User: What chemical problem does this site on SixA, a putative phosphohistidine phosphatase from Cardiobacterium, pose for a binder?

Expert: It mixes arginines and histidines with exposed tyrosines, prolines and backbone, mostly on loops. A binder must satisfy the polar groups while covering the nonpolar patches. All structures and outcomes here are computed, with no experimental confirmation.

User: The target sequence is: MQLILWRHASASHYTGYDRALDPVGHKQAEQGGQWLAAHYPATPVYTSSALRAQETAAHYPQPAQAFSALNPGKSANAILDFLLESGEERLIAVGHLPWIGQLAAHLRGEHGYFPFNHGMILVFDGDTSGWQMRASFQPQPVSG

The starting design, a 76-residue minibinder, is: SSADEKELKQLLENIEELEGDIEFHKQVLKNPKYYKNPATKARSRKEYKEAKKQLKKVKKELEELKKRMKKKKKKQ

Predicted complex (target, then binder):
Amino acid sequence: MQLILWRHASASHYTGYDRALDPVGHKQAEQGGQWLAAHYPATPVYTSSALRAQETAAHYPQPAQAFSALNPGKSANAILDFLLESGEERLIAVGHLPWIGQLAAHLRGEHGYFPFNHGMILVFDGDTSGWQMRASFQPQPVSG
Amino acid sequence: SSADEKELKQLLENIEELEGDIEFHKQVLKNPKYYKNPATKARSRKEYKEAKKQLKKVKKELEELKKRMKKKKKKQ
């Protein structure tokens, strides 16, 4: 399986609202979406139910499915099991800290958190017997 | 109400993500192996300070929501 982890891009306020991407976040997600379209076309996308994850995925030219199973506060192991149950050969998952950083560290064979910045993408190949990081993308700095 | 419960869930999820961001940037700033250029370090310092500021605001918003929900429950 090829598992593509995409942290949602920069988002607005943390107060009282389902947070939307801010202008910086839209530029980050545009870069990530273009990179994915060029290197990993026609790939299914899962997102969390959060608006910021769905808006990030919208910059990639495939329909996305939203799942509360990918929301903040879920365990990295439960997330991995859920993604493996998709049955997809390749899957993009748009998610959040802390779980996306914990999962990335786990798939890299590391402890702690991987430094998963907003809009960053990591690509892993493998299965339950082992994973290898194939590629990564970091959006270029933008002003917002 | 269901609107208040949705807002409560969103505030709690935002707090968890903010606490994750704070811990992540703290680890980055303590360990040079996690930043490959000076711009990454400068960004992490800025985001750490902003996340701490935002956490204060969200915690205040949560307390205000709890007060509103408590008043509505007493009226019902």
């Amino acid at each position: 399986m090829q598992l593509i982890l995409w942290r949602h891009a920069s988002a607005s306020h943390y107060t009282g609202y389902d947070r939307a991407l801010d202008p910086v976040g839209h530029k980050q997600a545009e870069q990530g979406g273009q990179w994915l379209a060029a290197h990993y076309p026609a790939t299914p996308v899962y997102t969390s139910s959060a608006l910021r994850a769905q808006e990030t995925a919208a910059h990639y030219p495939q329909p996305a499915q939203a799942f509360s199973a990918l929301n903040p506060g879920k365990s990295a192991n439960a997330i991995l099991d859920f993604l493996l149950e998709s049955g997809e050969e390749r899957l993009i998952a748009v998610g959040h800290l802390p779980w996306i950083g914990q999962l990335a560290a786990h798939l890299r064979g590391e402890h702690g958190y991987f430094p998963f910045n907003h809009g960053m993408i990591l690509v892993f190949d493998g299965d339950t017997s082992g994973w290898q990081m194939r590629a990564s993308f970091q959006p270029q700095p933008v002003s917002g | 109400s269901s609107a208040d419960e949705k807002e409560l869930k969103q505030l709690l999820e935002n707090i968890e993500e903010l606490e994750g961001d704070i811990e992540f940037h703290k680890q980055v700033l303590k360990n040079p192996k996690y930043y490959k250029n000076p711009a990454t370090k400068a960004r992490s310092r800025k985001e750490y300070k902003e996340a701490k500021k935002q956490l204060k605001k969200v915690k205040k918003e949560l307390e205000e929501l709890k007060k509103r929900m408590k008043k509505k429950k007493k009226k019902q």

What happens with Gln10 to Tyr plus Glu61 to His?

Expert: The binder's Gln10, in the first helix, rests against target Asp18, and Glu61, in the second, against target Thr15. Predicted binding is about the same, so the parent sequence, meaning the best design so far, stays. Tyr10 adds contact with target Tyr17 while His61 leaves Thr15, so gains and losses may cancel.

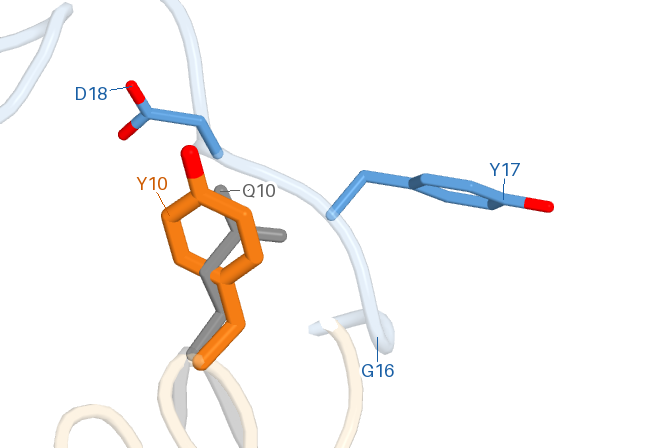
Gln10 to Tyr near target Gly16, Tyr17 and Asp18, with the old side chain gray, the new one orange and target residues blue. Here and below, any dashes link polar atoms that lie close in one sampled model; a bond that most other predictions lack is treated as absent in the text.

User: And Asn14 to Pro?

Expert: The binder's Asn14 lies against target Tyr14 and hydrogen-bonds to its backbone. The variant ranks lower and is dropped. It has no reliable placement, plausibly because proline removes that bond and disrupts the first helix.

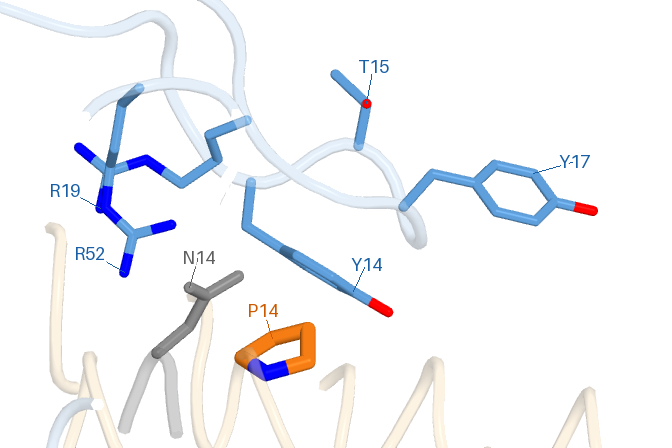
Asn14 to Pro, with target Tyr14, Thr15, Tyr17, Arg19 and Arg52.

User: What about Lys9 to Gln?

Expert: Lys9, in the binder's first helix, makes no lasting contact with the target. The variant is predicted to bind better and becomes the parent sequence. Gln9 makes none either, so contacts do not explain the gain.

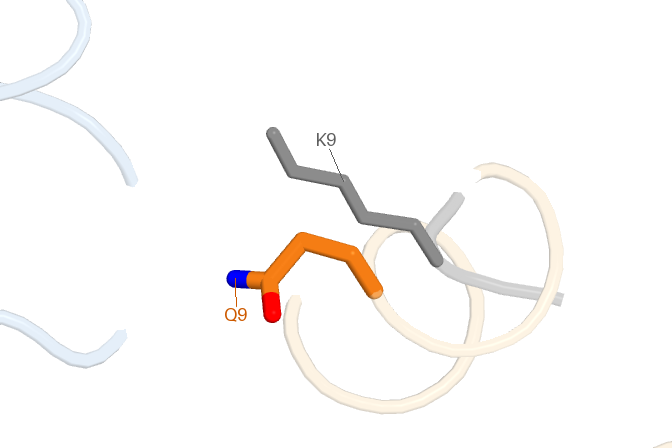
Lys9 to Gln, with no target residue near enough to draw.

User: Glu13 to Gln together with Leu18 to Asn?

Expert: In the first helix, binder Glu13 hydrogen-bonds to target Asn71 and touches Pro72, while Leu18 leans on target Tyr14. Predicted binding is weaker, and neither mutation is kept. Both positions lose their contacts, and binder Glu17 loses its bond to target His96. Asparagine probably covers a ring poorly, but either mutation could be responsible.

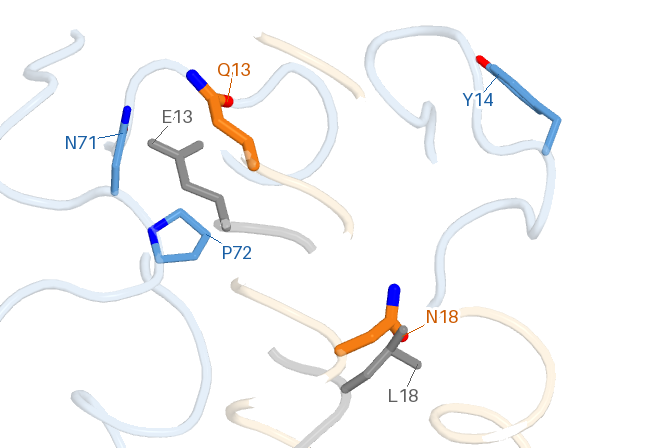
Glu13 to Gln and Leu18 to Asn, with target Tyr14, Asn71 and Pro72.

User: How does Tyr34 to Ala fare?

Expert: Tyr34, in the binder's loop, sits against target Pro115. This variant is less likely to bind, by the model, and is set aside. Ala34 falls out of contact, and although binder Tyr35 now meets Pro115, that apparently does not replace the lost ring.

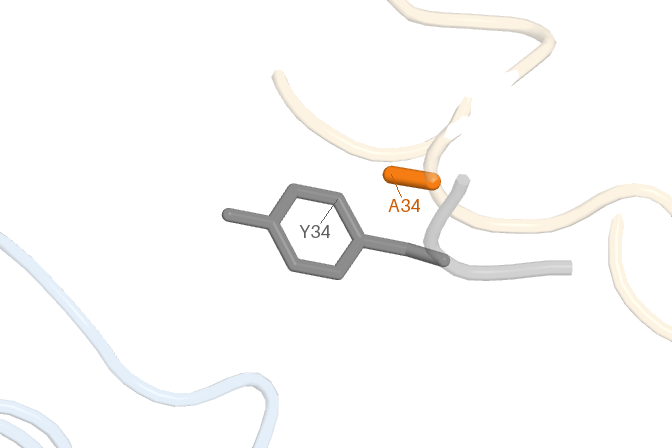
Tyr34 to Ala, with the old binder laid onto the new pose and no target residue near enough to draw.

User: Asn14 to Gly with Gln27 to Phe?

Expert: Binder Asn14 touches target Tyr14, and Gln27, further along the helix, touches target Tyr113. The pair ranks lower and is discarded. Phe27 reaches target Gly112 as well as Tyr113, but Gly14 touches nothing. Glycine may also loosen the helix, though the two effects cannot be separated.

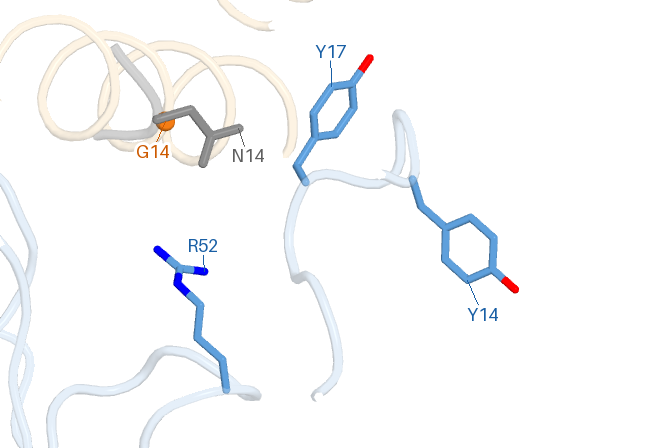
Asn14 to Gly, with target Tyr14, Tyr17 and Arg52.

User: What does Glu23 to Met do?

Expert: Glu23, on the binder's first helix, lies against target Tyr113. Predicted binding is stronger, and Met23 joins the parent sequence. It touches the same tyrosine, and a flexible, nonpolar side chain probably suits that ring better than a carboxylate.

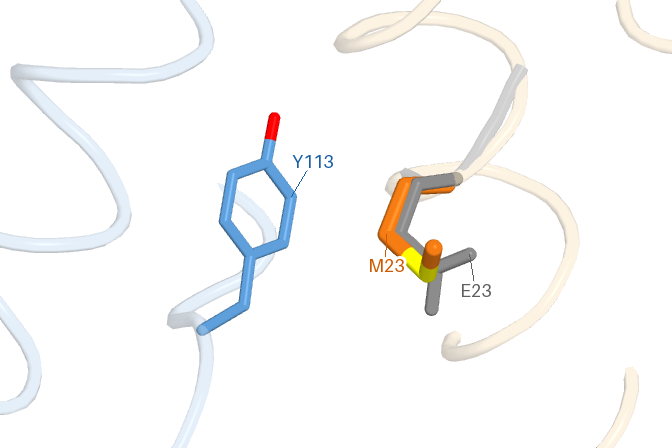
Glu23 to Met beside target Tyr113.

User: And Glu17 to Tyr with Gly20 to Ala?

Expert: Binder Glu17 forms salt bridges with target Arg19 and Arg52 and hydrogen bonds with His8 and His96. Binder Gly20 bonds through its backbone to target Tyr113. The variant is predicted to bind far worse, so the parent sequence stands. No dependable pose emerges. Tyrosine cannot replace the charge pairing, and alanine's methyl may add crowding, but neither is tested alone.

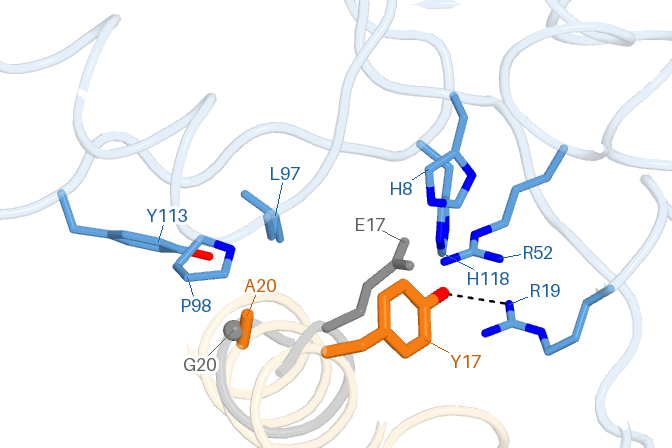
Glu17 to Tyr and Gly20 to Ala, with target His8, Arg19, Arg52, Leu97, Pro98, Tyr113 and His118.

User: Glu50 to His?

Expert: Glu50, in the binder's second helix, has no stable partner on the target. The variant ranks lower and is not kept. His50 has no partner either, leaving the loss unexplained by contacts.

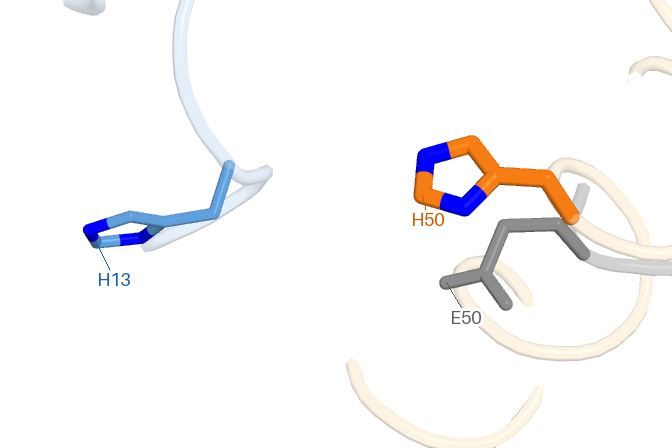
Glu50 to His near target His13.

User: What about Phe24 to Lys?

Expert: Phe24, in the binder's first helix, nestles against target Leu97, Pro115, Phe116 and Asn117. The variant is more likely to bind, by the model, and becomes the parent sequence. Lys24 keeps the nonpolar contacts and hydrogen-bonds to Asn117. Its long carbon chain and polar tip seem to outweigh the like charge of nearby target Arg7.

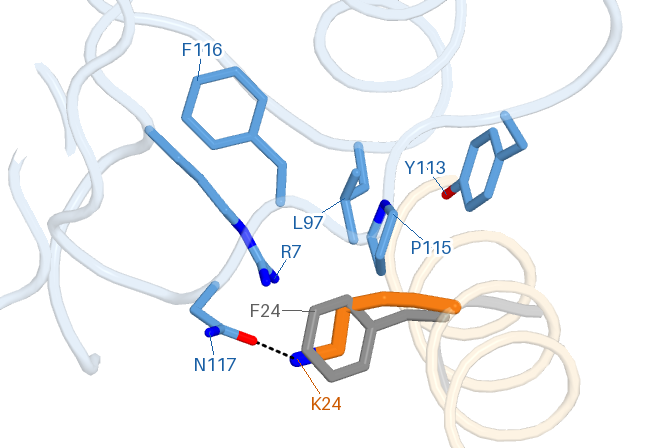
Phe24 to Lys, with target Arg7, Leu97, Tyr113, Pro115, Phe116 and Asn117.

User: Tyr34 to His?

Expert: The binder's Tyr34 still rests on target Pro115. Predicted binding is essentially unchanged, and tyrosine stays. His34 only grazes the proline, so a smaller ring may suffice where alanine does not.

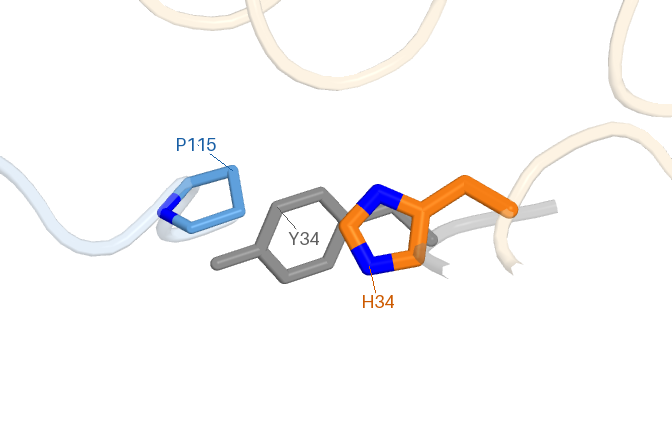
Tyr34 to His beside target Pro115.

User: And Gln54 to Leu?

Expert: Gln54, in the binder's second helix, touches target His13. The variant ranks about level and is not adopted. Leu54 just brushes the histidine, suggesting that this contact contributes little.

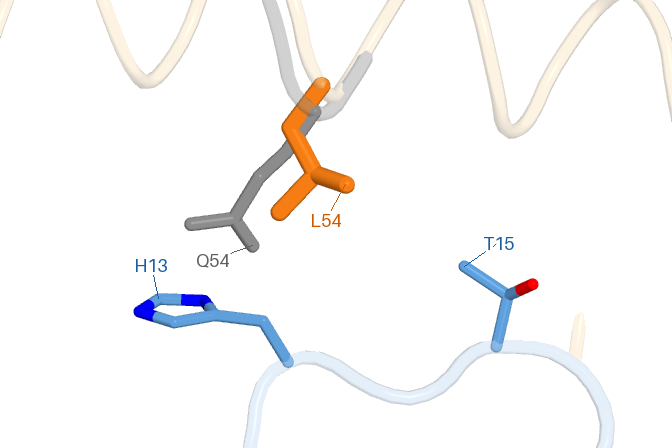
Gln54 to Leu, with target His13 and Thr15.

User: How about Glu7 to Lys with Asp21 to Glu?

Expert: In the first helix, binder Glu7 touches target Gly16, and Asp21 forms a salt bridge with target Arg7. The variant is predicted to bind better, and both mutations enter the parent sequence. Glu21 keeps the bridge, while Lys7 settles on target Tyr17, which binder Leu11 and Glu61 now also meet. The longer acid or the contacts around Tyr17 could account for the gain.

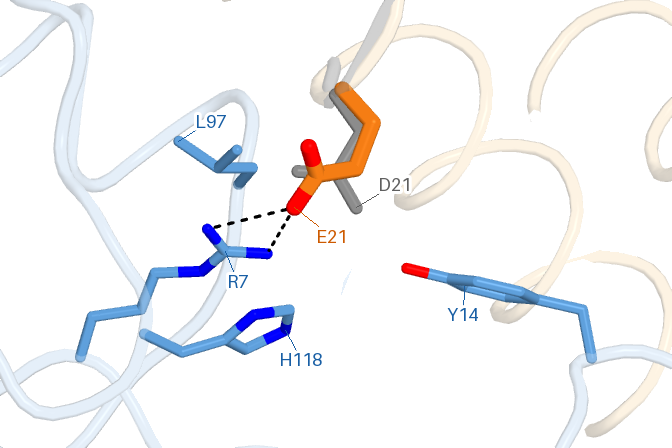
Asp21 to Glu, with target Arg7, Tyr14, Leu97 and His118.

User: Leu18 to Ile?

Expert: Binder Leu18 leans on target Tyr14. Predicted binding hardly moves, so leucine remains. Ile18 covers the same ring, and either hydrophobic shape appears to serve.

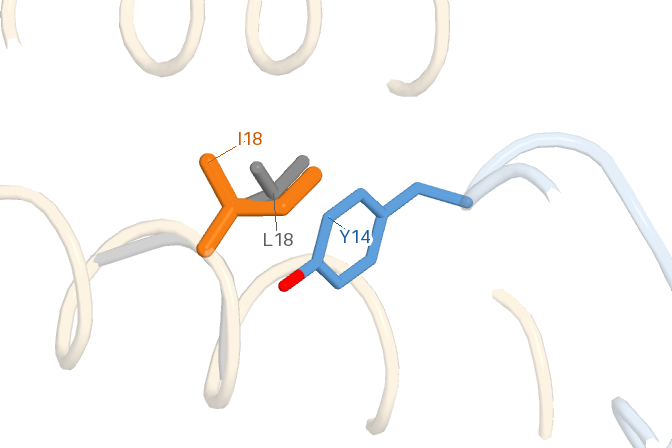
Leu18 to Ile beside target Tyr14.

User: What happens with Val28 to Ala?

Expert: Val28, late in the binder's first helix, contacts target Pro115. Predicted binding is weaker, and valine is retained. Ala28 still touches the proline but presumably covers less of it, and neighboring Gln27 loses its hydrogen bond to the backbone of target Tyr113.

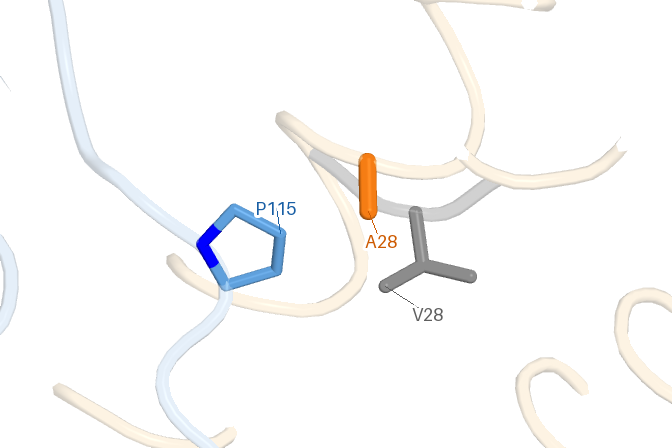
Val28 to Ala beside target Pro115.

User: And Lys24 to Tyr combined with Val28 to Ala?

Expert: Binder Lys24 touches target Leu97 and Pro115 and bonds to Asn117, while Val28 also rests on Pro115. The variant ranks far lower and is dropped. The binder shifts: Tyr24 leaves Asn117 for the backbone of target Gly101 and Phe114, Ala28 moves to target Tyr113, and contacts with target Tyr17 and Asp18 are lost. Since Ala28 alone costs less, the tyrosine probably adds to the damage.

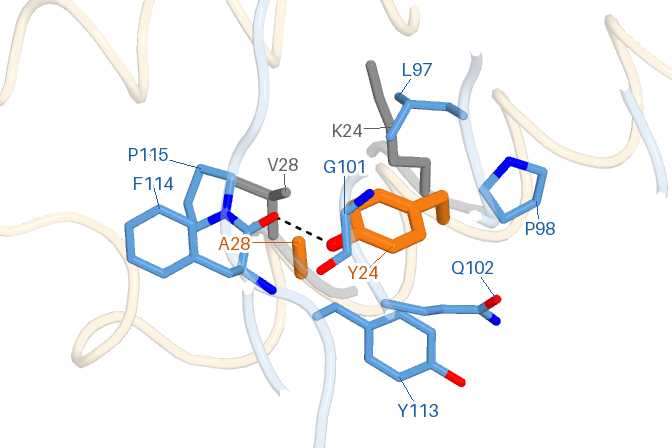
Lys24 to Tyr and Val28 to Ala, with the old binder laid onto the new pose and target Leu97, Pro98, Gly101, Gln102, Tyr113, Phe114 and Pro115.

User: Gln10 to Asn with Lys41 to Arg?

Expert: Binder Gln10 touches target Tyr17 and bonds to the backbone of Asp18, whereas Lys41, in the second helix, makes no steady contact. The variant ranks higher and becomes the parent sequence. Asn10 bonds to the backbone of target Gly16 instead, and Arg41 stays off the target. The shorter amide may fit this loop better, although an indirect effect of Arg41 remains possible.

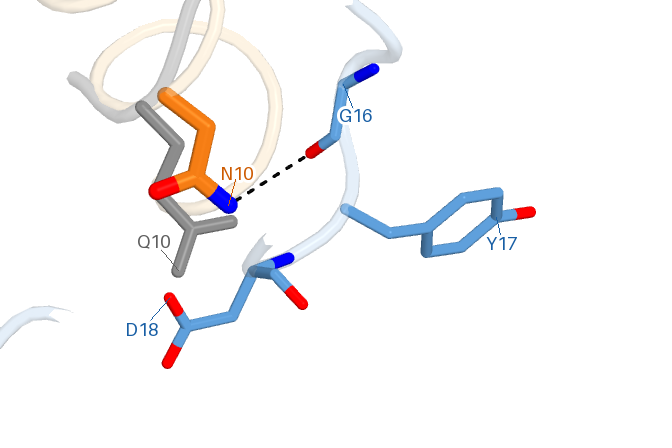
Gln10 to Asn, with target Gly16, Tyr17 and Asp18.

User: What about Lys7 to Trp with Lys24 to Val?

Expert: Binder Lys7 lies on target Gly16 and Tyr17, and Lys24 spans target Leu97, Pro115 and Asn117. Predicted binding is far weaker, so both lysines stay. Trp7 keeps the same partners, but Val24 touches only target Leu97 and Tyr113, and binder Gly20 loses its bond to Tyr113. Valine's short reach is a plausible cause, though tryptophan may contribute.

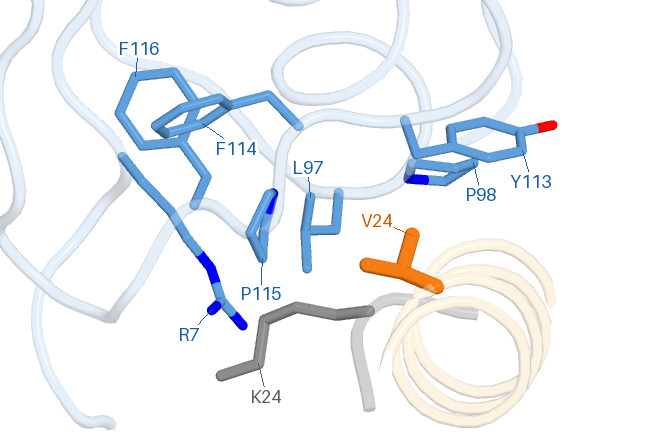
Lys24 to Val, with target Arg7, Leu97, Pro98, Tyr113, Phe114, Pro115 and Phe116.

User: Which design comes out best, and what does this target want?

Expert: The best carries Glu7 to Lys, Lys9 to Gln, Gln10 to Asn, Asp21 to Glu, Glu23 to Met, Phe24 to Lys and Lys41 to Arg. It is predicted to bind far better than the start, with a confidently modelled interface.

Its sequence is: SSADEKKLQNLLENIEELEGEIMKHKQVLKNPKYYKNPATRARSRKEYKEAKKQLKKVKKELEELKKRMKKKKKKQ

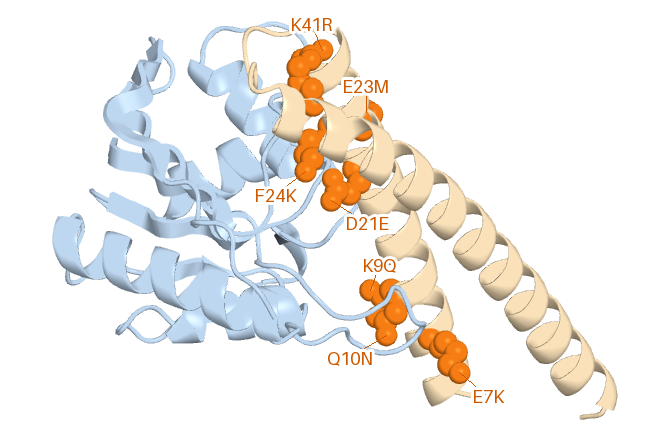
The final complex, with the target pale blue, the binder pale orange and side chains that differ from the start as orange spheres.

The predictions favor a helix that presents acids to the target's arginines: Glu17 to Arg19 and Arg52, and Glu21 to Arg7. Small amides at binder positions 10 and 14 bond to the backbone of the target's Thr15 and Gly16. Nonpolar side chains suit the target's rings, with Leu or Ile at 18 on Tyr14, Met23 on Tyr113, and Val28 and a ring at 34 by Pro115. Binder position 24 does best with lysine, long enough to cross target Leu97 and bond to Asn117.

The predictions disfavor proline at binder position 14, alanine at 28 or 34 and, for unclear reasons, histidine at 50. On the less certain evidence of paired mutations, they also argue against replacing Glu17 or Gly20, and against glycine at 14, asparagine at 18, and tyrosine or valine at 24.